A binder for this site on the Pseudomonas HicA family toxin, from a type II toxin-antitoxin system, has an awkward mix of chemistry to satisfy. Three consecutive arginines sit in a loop, the strands present a lysine and a phenylalanine, and the C-terminal tail offers mostly small nonpolar side chains and backbone groups.

The target sequence was: MQKTNLSFLRGAAAELKHLVQDAISQGWAASRTSGGHIKLSKARRRSVFVSCTGSDQRGLKNARADIRRADACPAVA

The starting minibinder, 83 residues long, was: QSKYSEKEIFVITNLAGYAENADKLSIKDLREALEEAAKMEKSFEKYAKEAKKLKSKKELKKLFKRILRKYSGIVEYNFPDDQ

The predicted pose of the binder on its target:
Amino acid sequence: MQKTNLSFLRGAAAELKHLVQDAISQGWAASRTSGGHIKLSKARRRSVFVSCTGSDQRGLKNARADIRRADACPAVA
Amino acid sequence: QSKYSEKEIFVITNLAGYAENADKLSIKDLREALEEAAKMEKSFEKYAKEAKKLKSKKELKKLFKRILRKYSGIVEYNFPDDQ
Repeated sequence: MQKTNLSFLRGAAAELKHLVQDAISQGWAASRTSGGHIKLSKARRRSVFVSCTGSDQRGLKNARADIRRADACPAVA
Repeated sequence: QSKYSEKEIFVITNLAGYAENADKLSIKDLREALEEAAKMEKSFEKYAKEAKKLKSKKELKKLFKRILRKYSGIVEYNFPDDQ
């Protein structure tokens, strides 16, 4: 099990923390943008963005779909 | 054999993510993406400078589109119906 420091998500909903932990376990790096989004990045994949404060179940479902889509479509070159 | 470096590939895939999400991201986020690109690859410095002069998200989205079209061999990208 990969241990990860998620203190930058203090106060975030448990569901959002789980989404970020799952992404990290799959090789994504997580950080926060100046605009208040969590940026998920992975080599040769489009970055994915999730709101830190406004995510409801629909937003979380969309973020998971975005992660799946990005992971499935690596850079061609 | 790829004609793009791994740094160029990383930069362009990152920028594609920003472009795809531009409507929910801030102008500051979009400028920072290009500044990050310029730190990683010198050839992107001109775009970071250009981005500082742009005051609207629409202008920034057009800049991202131009960059992604120039590097279309890395990712095939079509902006949502905002053209």

All structures and binding changes here came from computer prediction, with nothing measured in the lab.

At the start, the binder's first helix ran past target R44, R46, K39, S47 and F49. Its second helix reached target T33, S34 and G35, and a late loop met the target's tail. Each round edited the best design so far, which I'll call the parent sequence.

Round 1 tried S to A at position 2, G to A at position 17, D to N at position 29 and Y to V at position 77. The variant was predicted to bind far worse. It could not be placed reliably on the target, so there were no new contacts to read. In the parent sequence, binder D29 hydrogen bonded to target T33 and the G35 backbone, and binder G17 faced the target closely. Either edit could have mattered.

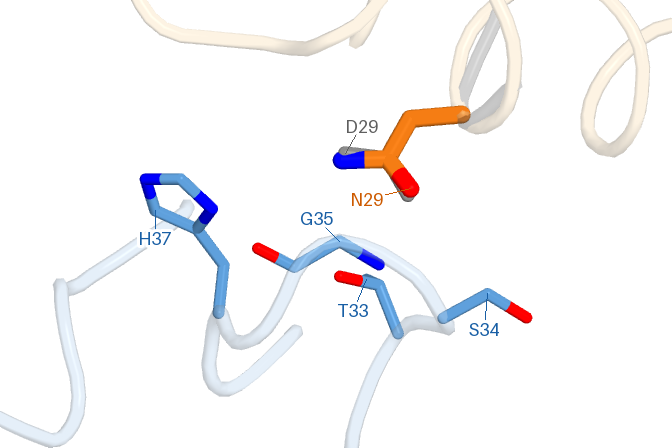
D to N at position 29, overlaid on the earlier pose, with the old side chain gray, the new one orange and target T33, S34, G35 and H37 blue. Each close-up shows one of several predicted models, with close polar atoms joined by dashes; the text follows the consensus of the predictions, so the two can differ.

Round 2 made one edit, G to T at position 17, which was highly unfavorable for predicted binding. This first-helix glycine had just grazed target R46, S47 and F49, and with threonine no convincing complex formed. My inference is that the helix lay too close to the target to admit a branched side chain.

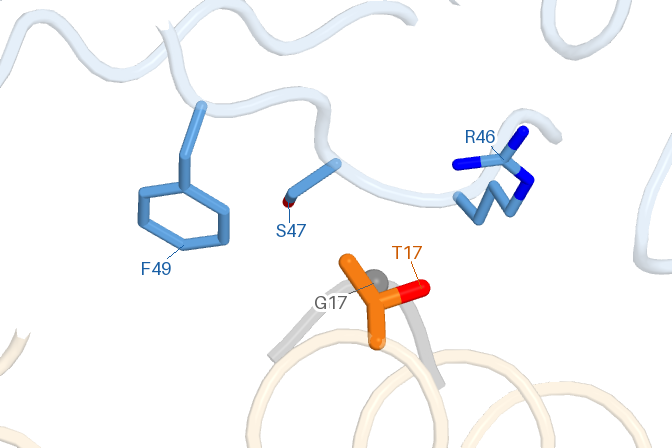
G to T at position 17, beside target R46, S47 and F49.

Under round 3's edit, T to S at position 13, the modelled interface became much stronger. Both side chains rested against target R44. Elsewhere, binder I9 gained contact with target V76 and binder E32 bonded to the target S34 backbone, while binder I74 lost its backbone bond to target V76. Dropping a methyl group may have let the first helix settle more comfortably. This became the parent sequence.

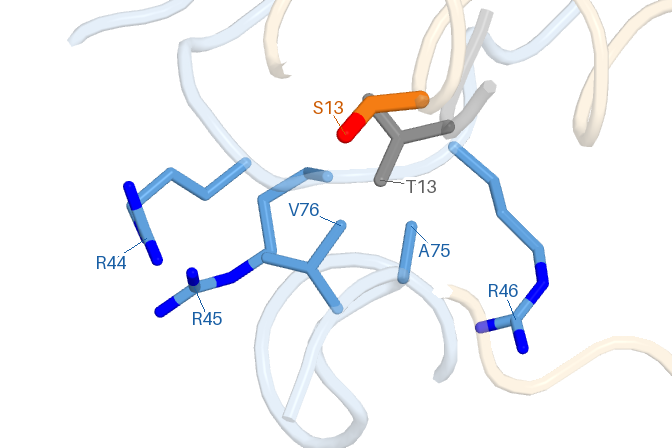
T to S at position 13, with target R44, R45, R46, A75 and V76.

With I to V at position 9, Y to F at position 18 and K to V at position 28, predicted binding in round 4 was far worse. Binder V9 kept target R44 but no longer reached V76, and binder V28 only brushed target S34. Binder F18 still lay against target K39 and F49. New contacts with target S47 and R46 did not compensate, perhaps because the shorter side chains loosened both ends of the interface.

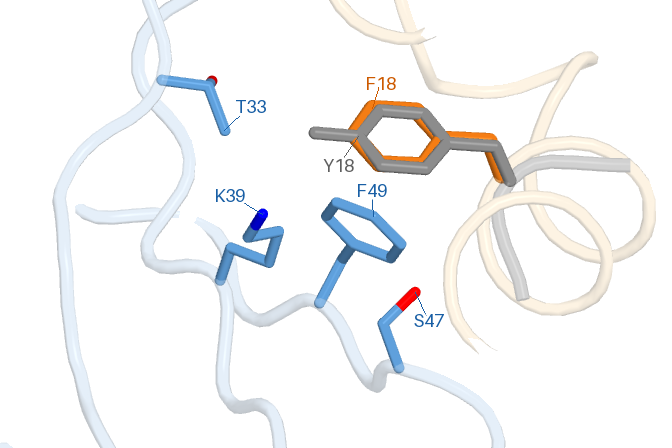
Y to F at position 18, near target T33, K39, S47 and F49.

Round 5 changed I to W at position 74, and according to the prediction it bound worse than the parent sequence. The isoleucine, in the late loop, had by then formed a backbone hydrogen bond with target A77. Tryptophan leaned on target A75 instead, and binder E76 lost its backbone bond to target R46. The large ring probably shifted the loop.

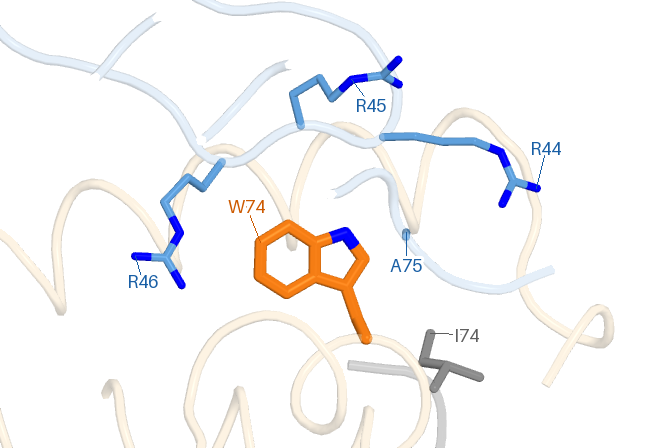
I to W at position 74, with target R44, R45, R46 and A75.

Round 6 combined E to N at position 36, I to V at position 67, V to H at position 75 and N to E at position 78. This variant was predicted to bind better. Binder V75 had only skimmed the tail, whereas H75 sat against target R45, R46 and A75, and binder I74 regained its backbone bond to target V76, though a few other contacts lapsed. The other three positions had no consistent contact in either design. Histidine, flat and polar, seems the likeliest contributor beside arginines, but it was not tested alone. All four edits were kept.

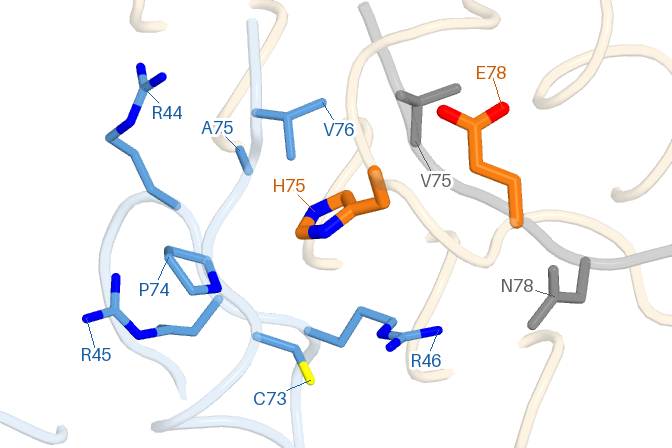
V to H at position 75 and N to E at position 78, with target R44 to R46 and C73 to V76.

Round 7 brought N to S at position 14, Y to E at position 18 and N to M at position 21, a set computed to be unfavorable for binding. Binder E18 made a salt bridge with target K39, binder S14 still bonded to target K39 and S47, and binder M21 stayed on target F49. However, hydrogen bonds to the backbone of target F49 and V76 disappeared. A new charge pair apparently could not repay those losses and the missing aromatic ring.

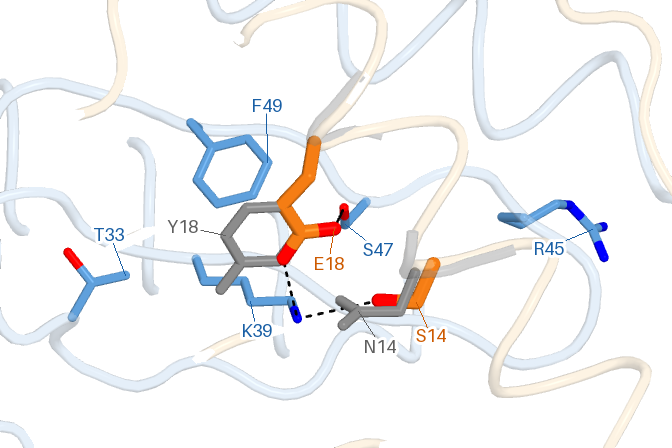
Y to E at position 18 and N to S at position 14, near target K39, S47 and F49.

Round 8 tried N to T at position 14, G to Y at position 17, Y to I at position 18 and I to L at position 74. The predicted interface became much weaker, with no dependable binding arrangement. Tyrosine at position 17 would fit the crowding inferred in round 2, although binder N14's hydrogen bonds and Y18's packing were also at stake.

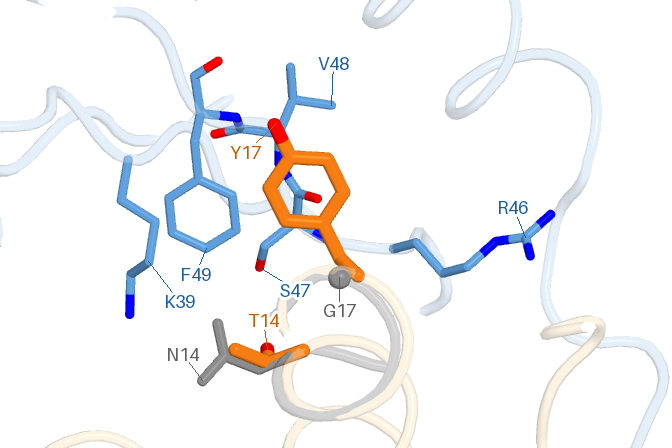
G to Y at position 17 and N to T at position 14, overlaid on the earlier pose near target K39, R46, S47 and F49.

Under round 9's N to K at position 14, A to Y at position 16 and K to A at position 28, expected binding was far worse. The binder's placement became uncertain. Its N14 had hydrogen bonded to target K39, so lysine there plausibly set two positive charges together, and tyrosine may have crowded target R46 where alanine had fitted.

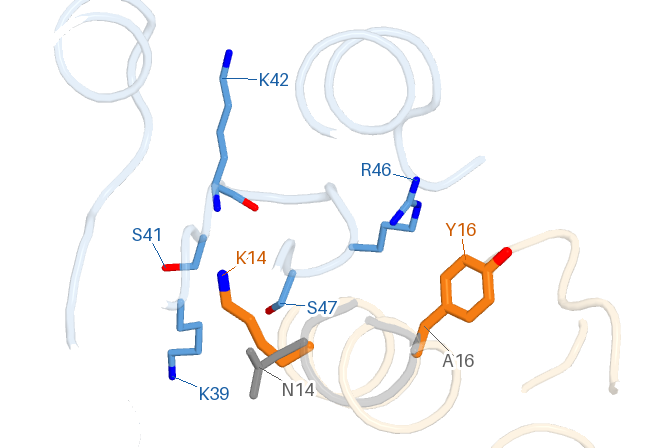
N to K at position 14 and A to Y at position 16, with target K39, R46 and S47.

Round 10 changed E to W at position 6, N to I at position 21 and K to T at position 24. The prediction put it far below the parent sequence and gave no trustworthy complex. The edits removed the acid paired with target R44 and replaced two residues lying on target F49, including binder K24, which also bonded to its backbone. Any of these could have contributed.

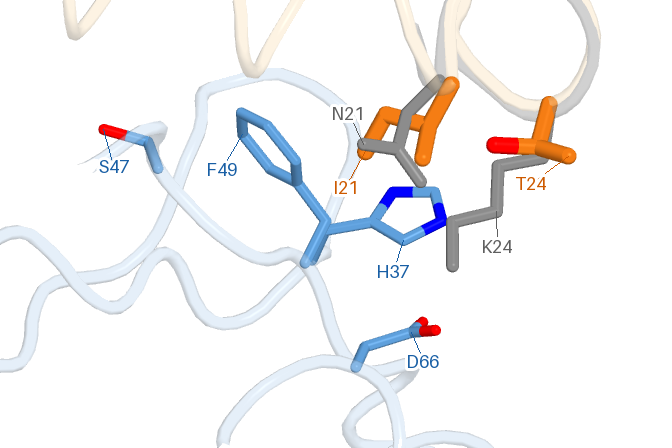
K to T at position 24 and N to I at position 21, overlaid on the earlier pose near target H37, S47 and F49.

The round 11 variant, with E to D at position 6, G to E at position 17 and E to Q at position 20, was predicted to bind far worse. No clear docking emerged. Glutamate might look attractive near target R46, but position 17 probably had no room for it. The shorter acid at position 6 may also have struggled to reach target R44.

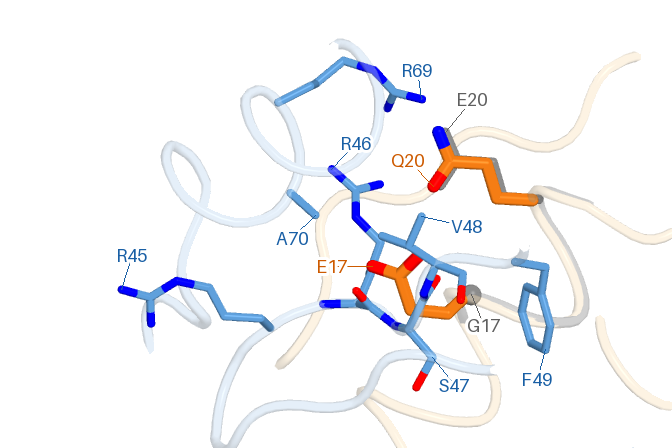
G to E at position 17 and E to Q at position 20, overlaid on the earlier pose near target R46, S47 and F49.

Round 12 combined S to D at position 13, G to S at position 73 and H to F at position 75, and was strongly unfavorable for modelled binding. The bound geometry was unresolved. All three edits enlarged residues close to the target's arginine loop or tail, so crowding is a reasonable guess.

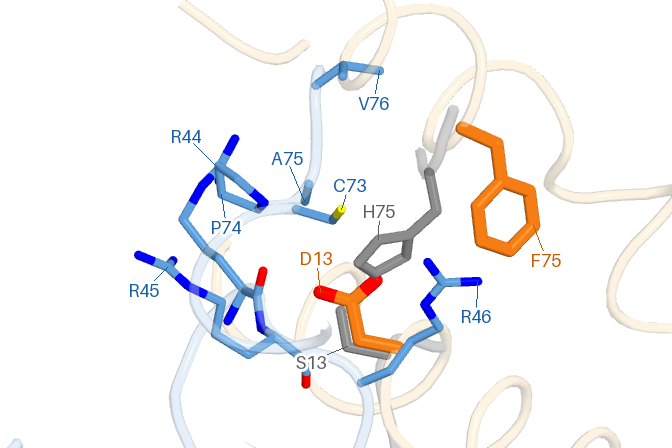
H to F at position 75 and S to D at position 13, overlaid on the earlier pose near target R44 to R46 and A75.

Round 13 tried N to Y at position 21, K to I at position 24, D to Y at position 29 and Y to L at position 77. The computed interface became far weaker, leaving no credible structure to inspect. Binder K24 and D29 had hydrogen bonded to the backbone of target F49 and G35 respectively, and their more hydrophobic replacements were unlikely to reproduce those bonds.

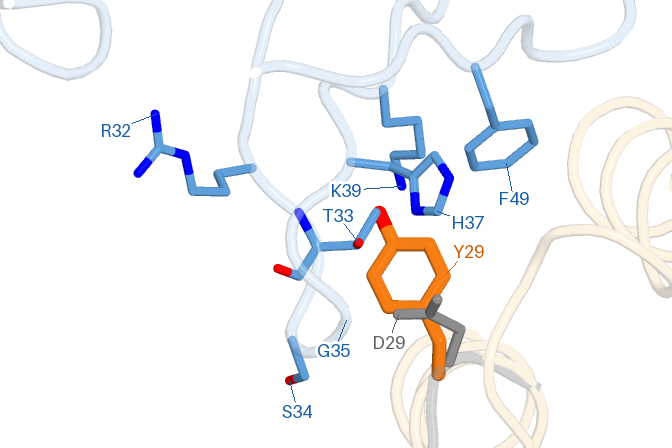
D to Y at position 29, overlaid on the earlier pose near target T33, S34, G35 and H37.

With F to Y at position 10, S to T at position 13 and N to D at position 14, predicted binding in round 14 was worse. Binder D14 formed a salt bridge with target K39 and kept the bond to S47. But binder Y10 lost the contact phenylalanine had made with target A43, and binder H75 came off target R46. Binder T13 lay against target R44 and reversed round 3, making it one plausible cause.

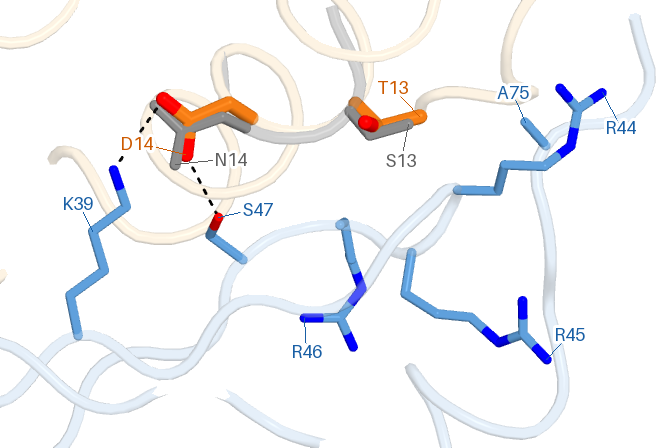
S to T at position 13 and N to D at position 14, with target K39, R44 and S47.

Round 15 changed N to L at position 21, H to Q at position 75 and E to V at position 76. According to the prediction, it bound far worse than the parent sequence. Binder Q75 left the arginines for target V76, while the binder's new valine met target R46. Binder L21 stayed on target F49, but binder N14 and K24 lost their hydrogen bonds to target K39 and F49. Those central bonds may have mattered more than the packing gained.

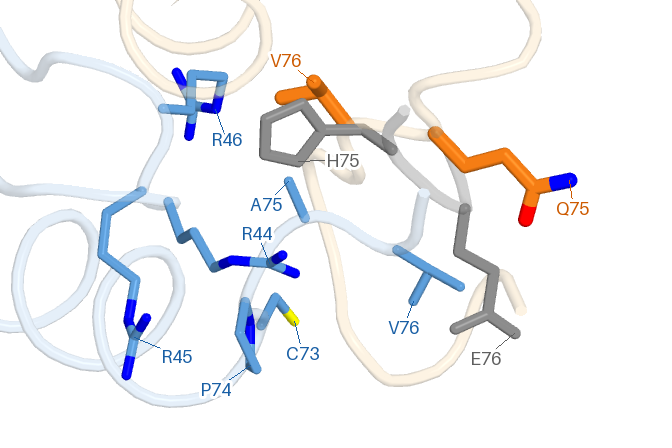
H to Q at position 75 and E to V at position 76, with target R45, R46, A75 and V76.

The round 16 variant carried S to K at position 2, S to T at position 13, L to F at position 34 and E to N at position 76, and was expected to bind far worse. Binder K2 and F34 made no lasting contact, and binder N76 gave up the packing on target V76. As in round 14, binder T13 touched target R44 while positions 10 and 75 lost target A43 and R46, hinting that the extra methyl disturbed the fit nearby.

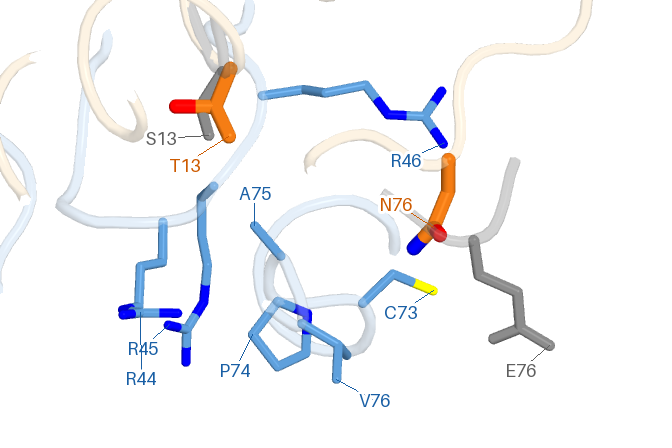
S to T at position 13 and E to N at position 76, with target R44 to R46 and C73 to V76.

Round 17 brought I to R at position 9, F to W at position 10, N to T at position 14 and I to V at position 74. Together they were very unfavorable for predicted binding, and the binder found no definite seat. Its I9 had rested on target R44, so arginine there risked repulsion, while threonine may have missed the hydrogen bonds of binder N14.

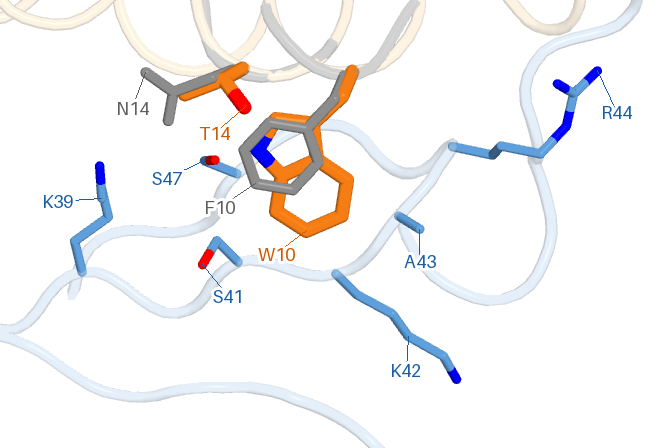
F to W at position 10 and N to T at position 14, overlaid on the earlier pose near target K39, K42, A43 and S47.

Under round 18's K to F at position 24, L to W at position 25 and G to W at position 73, the modelled interface became much weaker. No reliable contacts could be assigned. Binder L25 had fitted against target H37 and F49, and binder G73 lay just off the tail. Three large rings probably overfilled these spaces, and phenylalanine lacked lysine's hydrogen bond donor.

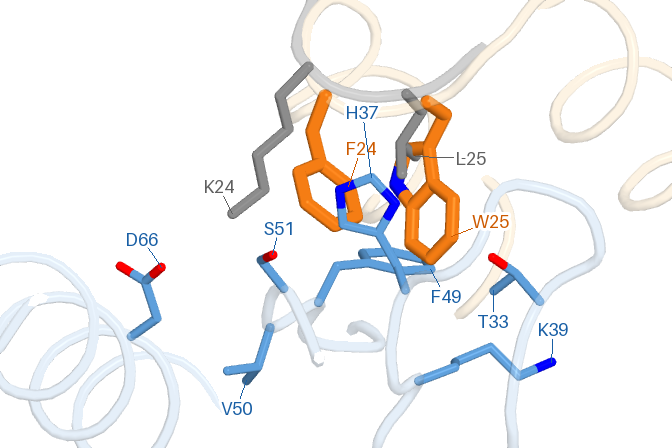
K to F at position 24 and L to W at position 25, overlaid on the earlier pose near target H37, K39 and F49.

With N to D at position 14, E to F at position 76 and Y to F at position 77, predicted binding in round 19 was better. Binder D14 turned a hydrogen bond with target K39 into a salt bridge and kept target S47. Binder F76 lay against target R46 and A75, taking over from binder H75, and binder F77 made a backbone hydrogen bond with target P74. An aromatic face can suit arginine's flat charged group, but no single edit earned the credit, and D14 had also appeared in the losing round 14. All three were kept.

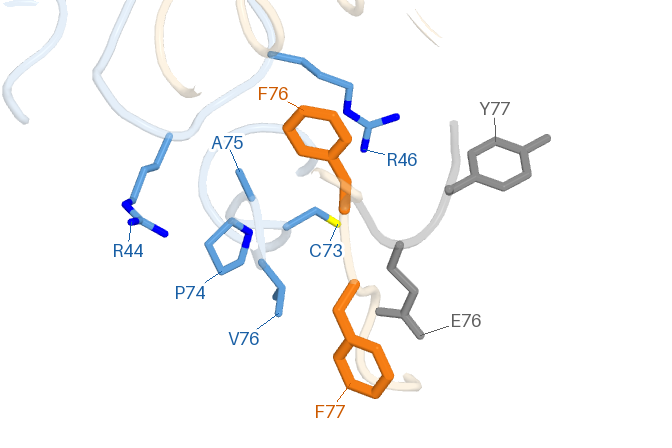
E to F at position 76 and Y to F at position 77, with target R46, P74 and A75.

That made the round 19 design the best overall. It carried the edits from rounds 3, 6 and 19, had a confidently modelled interface, and was predicted to bind far better than the start.

Its sequence was: QSKYSEKEIFVISDLAGYAENADKLSIKDLREALENAAKMEKSFEKYAKEAKKLKSKKELKKLFKRVLRKYSGIHFFEFPDDQ

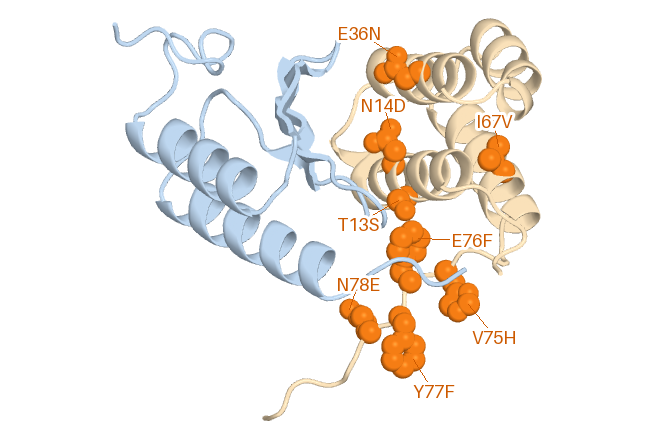
The final complex, with the target pale blue, the binder pale orange and side chains differing from the start as orange spheres.

For this target, the predictions favored small residues where the first helix approached closely. Serine over threonine at position 13 and glycine at 17 were the clearest lessons, each backed by a single edit. The best model also placed acids at binder positions 6, 14 and 20 opposite target R44, K39 and R46, gathered binder Y18, N21, K24 and L25 around target F49, and used binder D29 and E32 to hydrogen bond with target T33 to G35. In the late loop, it combined backbone bonds to the target's tail with rings at positions 75 to 77.

The predictions disfavored a larger residue at position 17 and tryptophan at 74. Less certainly, since those edits came in groups, they argued against positive charge at 9 or 14 and against trading the polar residues at 21, 24 and 29 for hydrophobic ones.